# Mutating a minibinder against ribosomal RNA large subunit methyltransferase H

The target was ribosomal RNA large subunit methyltransferase H from Flavobacteriales.

Target sequence: MNINLIVIGKTDQAAIKTLIADYKKRINHFAKFSILEIPDVRVSKKTSTKEQKRLEAEELEKYIDKSHITILLDEKGKEYTSQQFAQLLQKQMNTGIKTLNFIIGGPFGFDQRFYDAKYPQLAFSKMTFSHQMIRIFVTEQIYRGFTILNNLPYHHN

Starting binder: QLPISYFNVELQYKAFMRMMLREAEDIIEEGKVNGEDPKEEIEELLKLGAAVIEELLEEVKKEANQ

Backbone model:
């Protein structure tokens, strides 16, 4: 199974990038994992939040296929423990579908079209994180899910 | 805006520091199992963690200036 983390904007902070790359390397021992960094949309002071979300949605949709499993990472989503998330990963792997996408929205969340499409929504935490820091935590949580599935000593409950 | 940004920074630091503590515990435990001295790996973890904290602070400054 191919697992993609799709984010808006580049990870341009050196230490954050290094830490994410380390977790990505660890995940790749279990599954093919990629981080897809979509370029920021061009906005001005005249651009509404609704218009920015619309532009972001148009870019995000280029990476989504109806044959994929796509999950929104959204604080409004169902909150999962690491154990529950590990079981989610296992369930998706058992489907035979080859591609699983996790999407982090832009600073204002997702355009309404994504909610209307009824993609599953997950929250790893109800806390608000910066867009760079959330990438660390999501990537670490994916790694943790695989350690649980493989009975590795990393996860401590 | 600054009070909200300050509170958000504290929460992010706490979450990040808990993650770093778990990493340090794993390095120490692996050292016990493998008979390896964890010192160098812990030092590298602390250096990386400090750099991430600095980068978070820089990001918060950018948000405060919007």

Nothing was measured in a lab: every structure and every outcome here is a computer prediction.

## 1. E23L + E25K + E29Y

We began on the binder's first helix. Glu23 hydrogen-bonded to target Tyr23 and Tyr154 and formed a salt bridge with target Arg26. Binder Glu25 grazed target His156, while Glu29 had no lasting partner.

The mutant was predicted to bind worse than our reference, the starting design. It had no reliable placement on the target. Perhaps this interface still depended on its polar anchor, but three simultaneous mutations left the cause open.

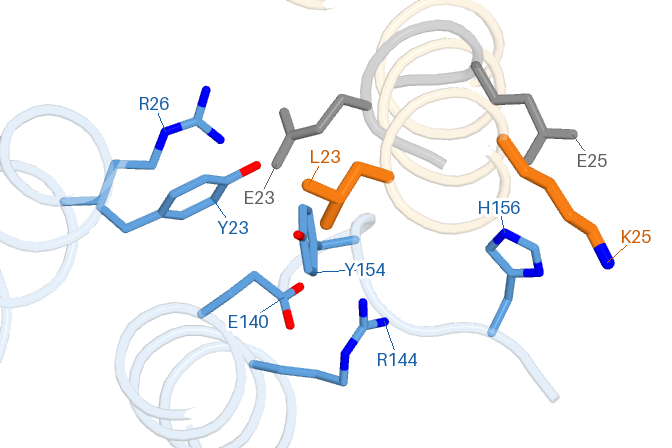
E23L and E25K near target Tyr23, Arg26, Tyr154 and His156, with old side chains gray, new ones orange and target residues blue. In every panel, a dashed line is a polar contact in that particular model; a bond that most other predictions lack is treated as absent in the text.

## 2. V52L

On the second helix, binder Val52 rested against target Ala15 and Ile16. Leucine, just one carbon larger, was predicted to bind far worse. No dependable complex emerged, so we could only suspect that the longer side chain crowded a snug fit.

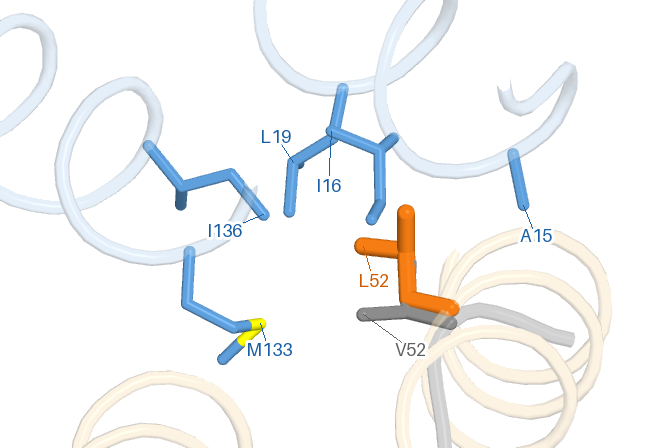
V52L, overlaid on the reference pose, with target Ala15, Ile16 and Met133.

## 3. E55Y

Binder Glu55 lay against target Gln13, Ala15 and Ile16 and hydrogen-bonded to the backbone of target residues 14 to 16.

With tyrosine there, the design was predicted to bind better and became the reference. The pose shifted, and the ring contacted target Gln13, Ile16, Gln132 and Met133. Binder Met20 also reached target Leu19, while Leu11 left target Met127. Bridging two target helices with a broad ring probably made up for the lost hydrogen bonds.

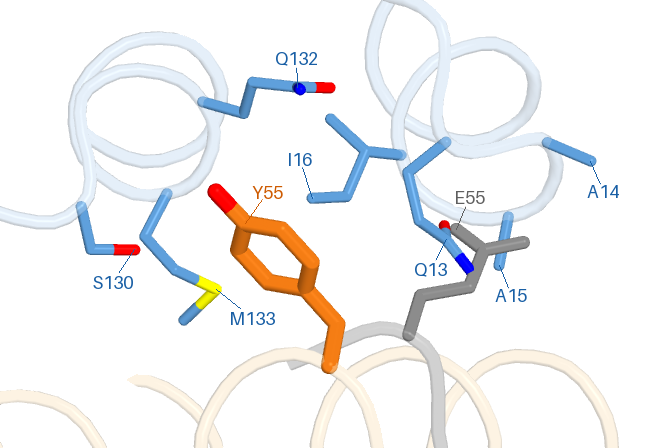
E55Y among target Gln13, Ile16, Gln132 and Met133.

## 4. E23I

Binder Glu23 still hydrogen-bonded to target Tyr23 and Tyr154 and paired with target Arg26. The isoleucine mutant was predicted to bind far worse, and its position on the target became uncertain. Isoleucine cannot make those polar bonds, and its branch next to the backbone may also have fitted the helix poorly.

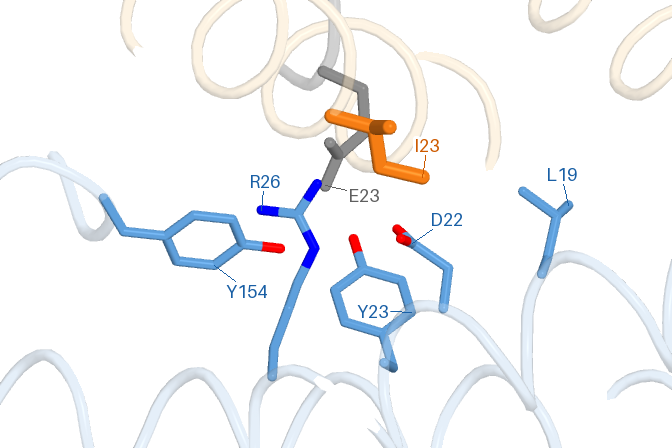
E23I beside target Tyr23, Arg26 and Tyr154.

## 5. M19A

Binder Met19 reached from the first helix to target Tyr23, Ile136, Phe137 and Glu140. Cut back to alanine, it gave a design predicted to bind far worse. There was no trustworthy pose, but a methyl group presumably left a gap that this interface could not afford.

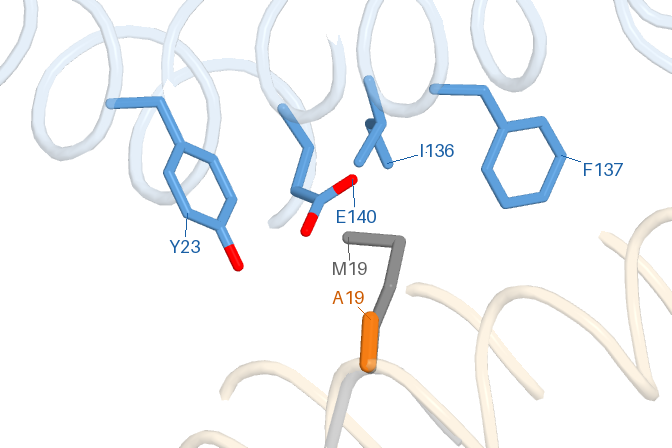
M19A, overlaid on the reference pose, with target Tyr23, Ile136, Phe137 and Glu140.

## 6. L2P + D26M

Binder Leu2 sat in a loop without a regular target partner, and Asp26, on the first helix, only brushed target Tyr154.

This pair was predicted to bind better, so we carried both forward. Pro2 stayed off the interface, while Met26 settled against target Tyr154, although a few contacts elsewhere disappeared. Methionine suits an aromatic face, making it the likelier contributor, but neither mutation was tested alone.

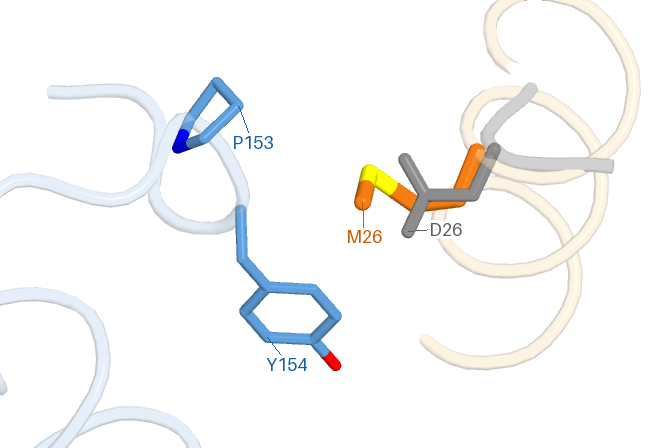
D26M next to target Pro153 and Tyr154.

## 7. F16H + L48V + L56M

Binder Phe16 occupied a hydrophobic patch formed by target Leu19, Met133 and Phe137. On the second helix, Leu48 met target Ala15 and Thr18, and Leu56 skimmed target Met133.

The combination was predicted to bind far worse and found no convincing placement. A polar histidine in that greasy patch was one suspect, and the shorter reach of valine was another.

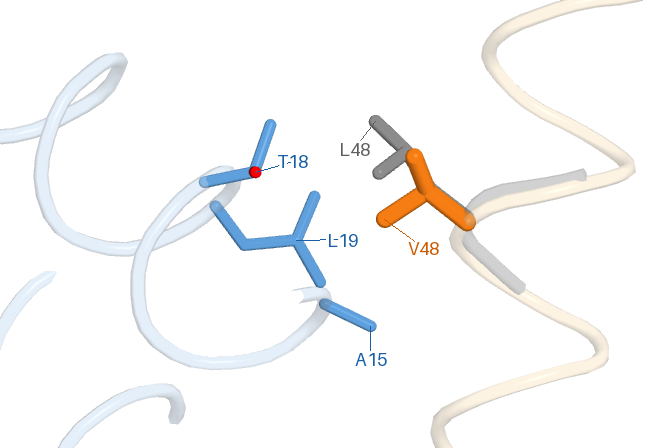
L48V facing target Ala15, Thr18 and Leu19.

## 8. Q12W + L48F

Binder Gln12 hydrogen-bonded to the backbone of target Thr128 and Ser130 and leaned on target Phe129. Binder Leu48 still met target Ala15 and Thr18.

With both enlarged, the mutant was predicted to bind far worse. Lacking a reliable structure, we could not separate crowding by the rings from the loss of glutamine's hydrogen bonds.

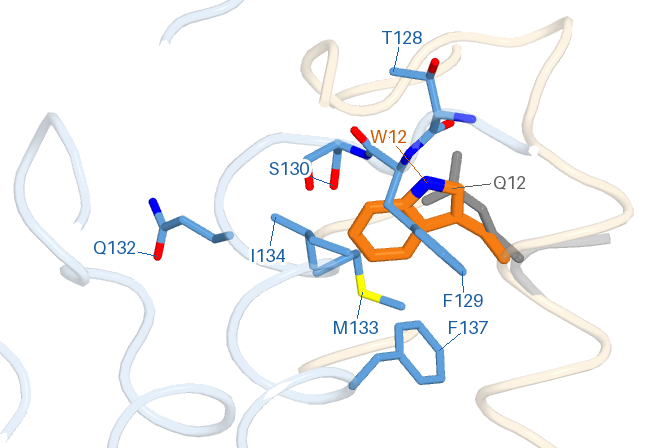
Q12W, overlaid on the reference pose, with target Thr128, Phe129 and Ser130.

## 9. F7V + L11F + F16Y

Binder Phe7, in a loop, made no persistent contact. Leu11 touched target Met127, and Phe16 sat against target Leu19, Met133 and Phe137.

Here the design was predicted to bind far worse. Yet binder Val7 grazed target Met127, Phe11 spread over target Ser125, Met127 and Phe129, and Tyr16 kept the old partners. The contacts did not explain the drop, though burying tyrosine's hydroxyl may have been costly.

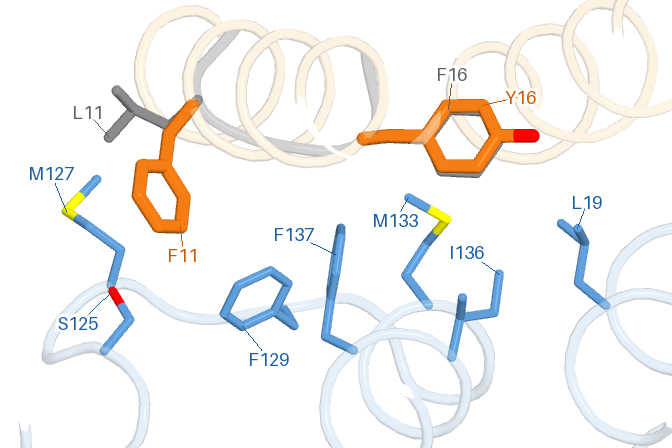
F16Y and L11F with target Leu19, Met127, Phe129, Met133 and Phe137.

## 10. Q12W + A51S + Y55Q

Binder Gln12 held the target backbone at Thr128 and Ser130. On the second helix, Ala51 lightly touched target Gln13 and Ala15, and Tyr55 spanned target Gln13, Ile16, Gln132 and Met133.

These mutations gave a design predicted to bind worse. Binder Trp12 found target Met127, Met133 and Phe137 but lost the backbone bonds. Ser51 made little contact, Gln55 kept only target Gln13, and binder Phe16 lost target Met133. The new hydrophobic contacts apparently did not repay those losses.

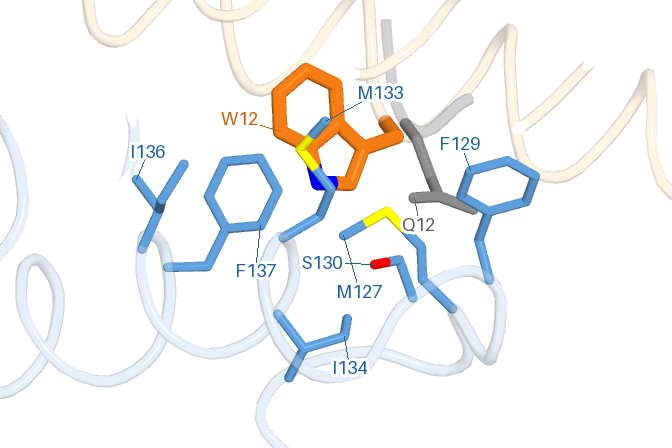
Q12W among target Met127, Phe129, Met133 and Phe137.

## 11. F7L + M26N + A51V

Binder Phe7 had no stable partner, Met26 lay on target Tyr154, and Ala51 just reached target Gln13 and Ala15. The triple mutant was predicted to bind far worse, with no credible pose. Asparagine may have given up methionine's packing, or valine may have needed more room than alanine left.

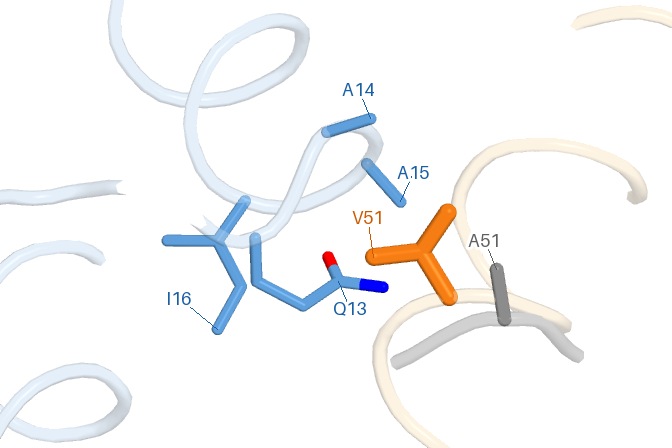
A51V, overlaid on the reference pose, with target residues Gln13 to Ile16.

## 12. E36K

Binder Glu36 sat in the loop between the helices, without sustained target contact. After the charge reversal, the design was predicted to bind about as well as the reference, which we kept. Lysine found no partner either, probably because the position was too remote.

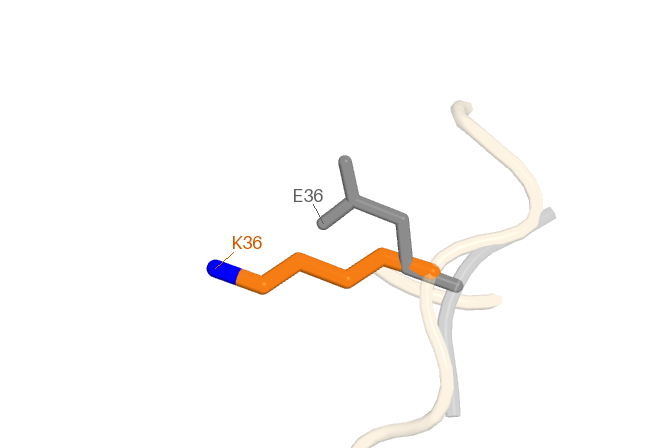
E36K, with no target residue close enough to draw.

## 13. A15M

Binder Ala15, on the first helix, touched target Phe137. The methionine mutant was predicted to bind better and took over as the reference.

Met15 contacted both target Phe129 and Phe137. Nearby, binder Phe7 gained target Met127, Leu11 gained target Phe129, and Gln12 gained target Phe137. The flexible, nonpolar chain seemed to fill spare room beside the two rings and draw its neighbors in.

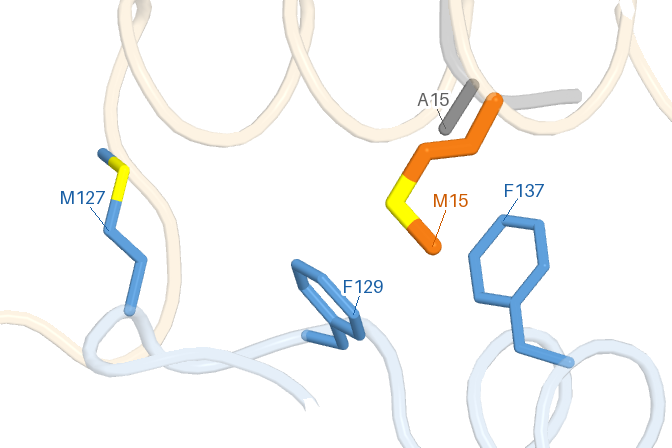
A15M with target Met127, Phe129 and Phe137.

## 14. L11P + F16S

Binder Leu11 now rested on target Phe129, and Phe16 on target Leu19, Met133 and Phe137. Changed together, they yielded a mutant predicted to bind far worse, which could not be placed reliably. Either mutation could have done it: proline disrupts helices, and serine would leave the hydrophobic patch largely empty.

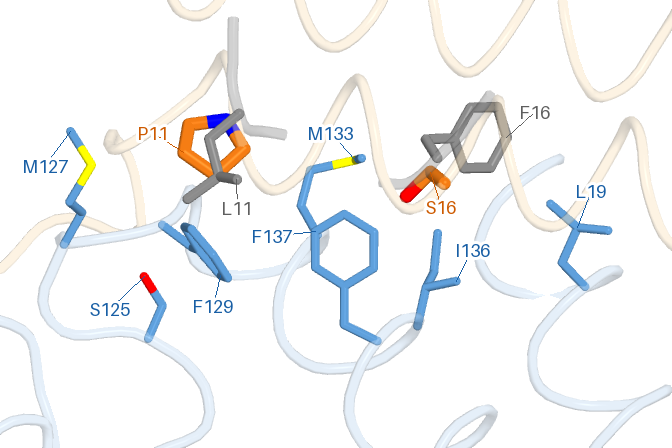
F16S and L11P, overlaid on the reference pose, with target Leu19, Phe129, Met133 and Phe137.

## 15. M15Y + E23S

Binder Met15 lay against target Phe129 and Phe137. Binder Glu23 bonded to target Tyr23 and Arg26 but also sat near the like-charged target Asp22.

This mutant was predicted to bind far worse. Binder Tyr15 kept both rings, and Ser23 kept only a hydrogen bond to target Tyr23. Binder Glu30 picked up target Arg26, while Met19 and Met20 each lost a contact. A rigid tyrosine may have disturbed the packing, or serine may have covered too little surface.

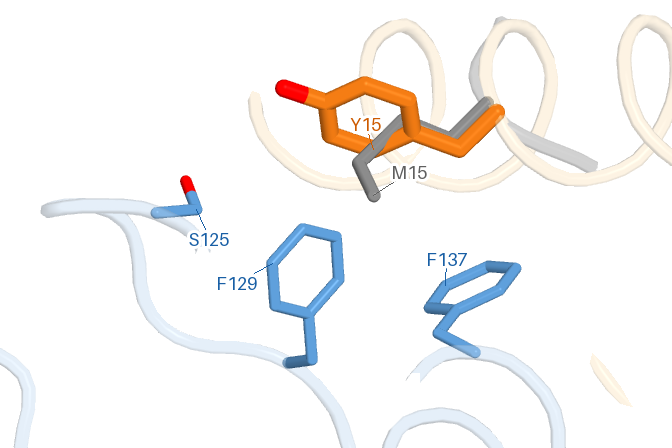
M15Y with target Ser125, Phe129 and Phe137.

## 16. M19A

We met this mutation again in the newer reference, where binder Met19 still touched target Tyr23, Ile136, Phe137 and Glu140. It was predicted to bind worse, a smaller penalty than before.

Ala19 only grazed target Tyr23 and Glu140, while binder Phe16 gained target Ile136. The mutations accumulated since the earlier attempt had probably made the interface less dependent on this side chain.

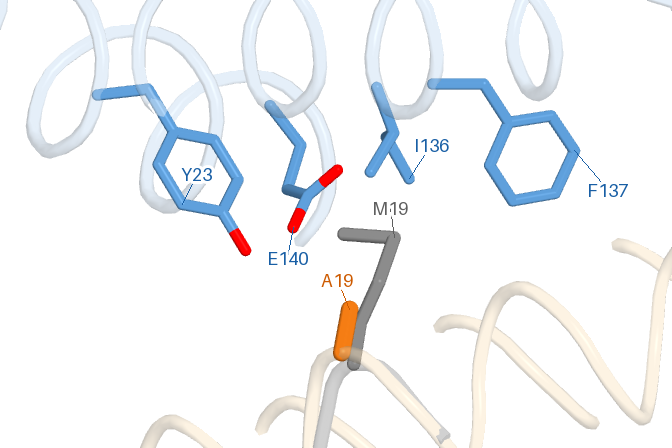
M19A with target Tyr23, Ile136, Phe137 and Glu140.

## 17. E23L + E25K + E29Y

The opening trio also returned. Binder Glu23 bonded to target Tyr23 and Arg26, close to target Asp22. Binder Glu25 brushed target His156, and Glu29 had no regular contact.

This time the mutant was predicted to bind better, and it became the reference. Binder Leu23 lay against target Tyr23 and Arg26, Tyr29 reached target Pro153, and Met26 added target Leu152. Lys25 had no lasting partner. With the binder better anchored elsewhere, trading polar bonds for packing and removing an acid near target Asp22 may now have paid off, though no single mutation could be credited.

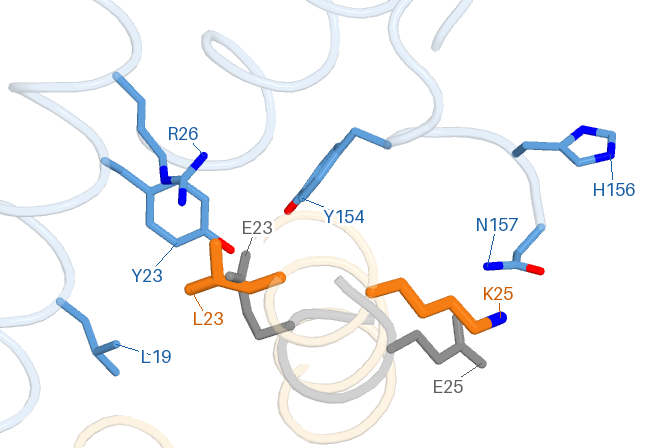
E23L and E25K near target Tyr23, Arg26, Tyr154 and His156.

## 18. M19A + Y55E

Binder Met19 contacted target Tyr23, Ile136 and Glu140. Tyr55 touched target Gln13, Ile16, Gln132 and Met133 and hydrogen-bonded to target Ser130.

With both replaced, the design was predicted to bind about equally well, and the reference stayed. Ala19 kept only target Glu140, but Glu55 recovered its original bonds to the backbone of target residues 14 to 16. Binder Arg22 formed a salt bridge with target Glu140, and Leu23 gained target Tyr154. These gains plausibly offset the lost packing.

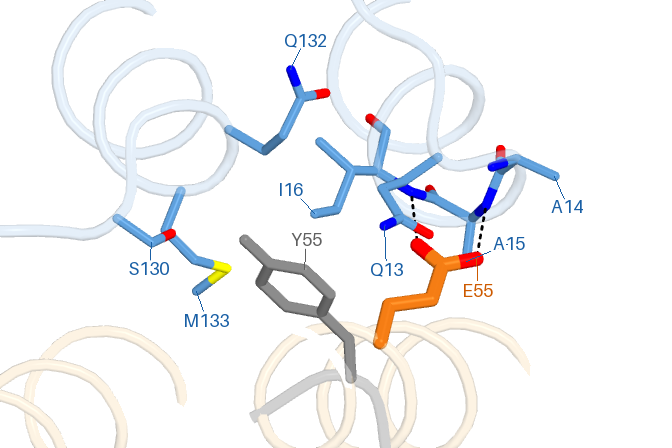
Y55E with target Gln13, Ala14, Ala15, Ile16 and Met133.

## What this target wants from a binder

The best design was mutant 17, carrying L2P + A15M + E23L + E25K + D26M + E29Y + E55Y. It was predicted to bind far better than the start, with a confidently modelled interface.

Final sequence: QPPISYFNVELQYKMFMRMMLRLAKMIIYEGKVNGEDPKEEIEELLKLGAAVIEYLLEEVKKEANQ

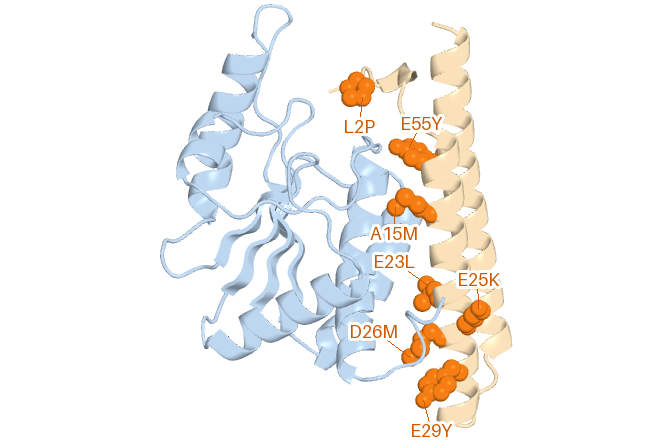
The final complex, with the target pale blue, the binder pale orange and side chains that differ from the start as orange spheres.

The predictions favored a nonpolar face on the binder's first helix: Leu11, Met15 and Phe16 over target Leu19, Met127, Phe129, Met133 and Phe137, with Gln12 hydrogen-bonding to the target backbone. Methionine was preferred at binder position 19, although it mattered less as the design matured.

Further along, binder Leu23, Met26 and Tyr29 covered target Tyr23, Arg26 and the loop from Leu152 to Tyr154, while binder Glu30 and Glu41 supplied salt bridges to target Arg26. Leucine at position 23 was favored only in the later background, and with its companion mutations.

On the binder's second helix, the predictions favored keeping Leu48 and the compact Val52 against the target helix around Ala15. Tyrosine at 55 bridged to target Met133, though glutamate bonding to the backbone was a workable alternative in one later combination.

The clearest things to avoid were leucine at binder position 52 and isoleucine at 23. Polar residues at 16, tryptophan at 12 and proline at 11 also fared badly, but always alongside other mutations. Above all, the same mutations could be predicted to hurt in one reference and help in another.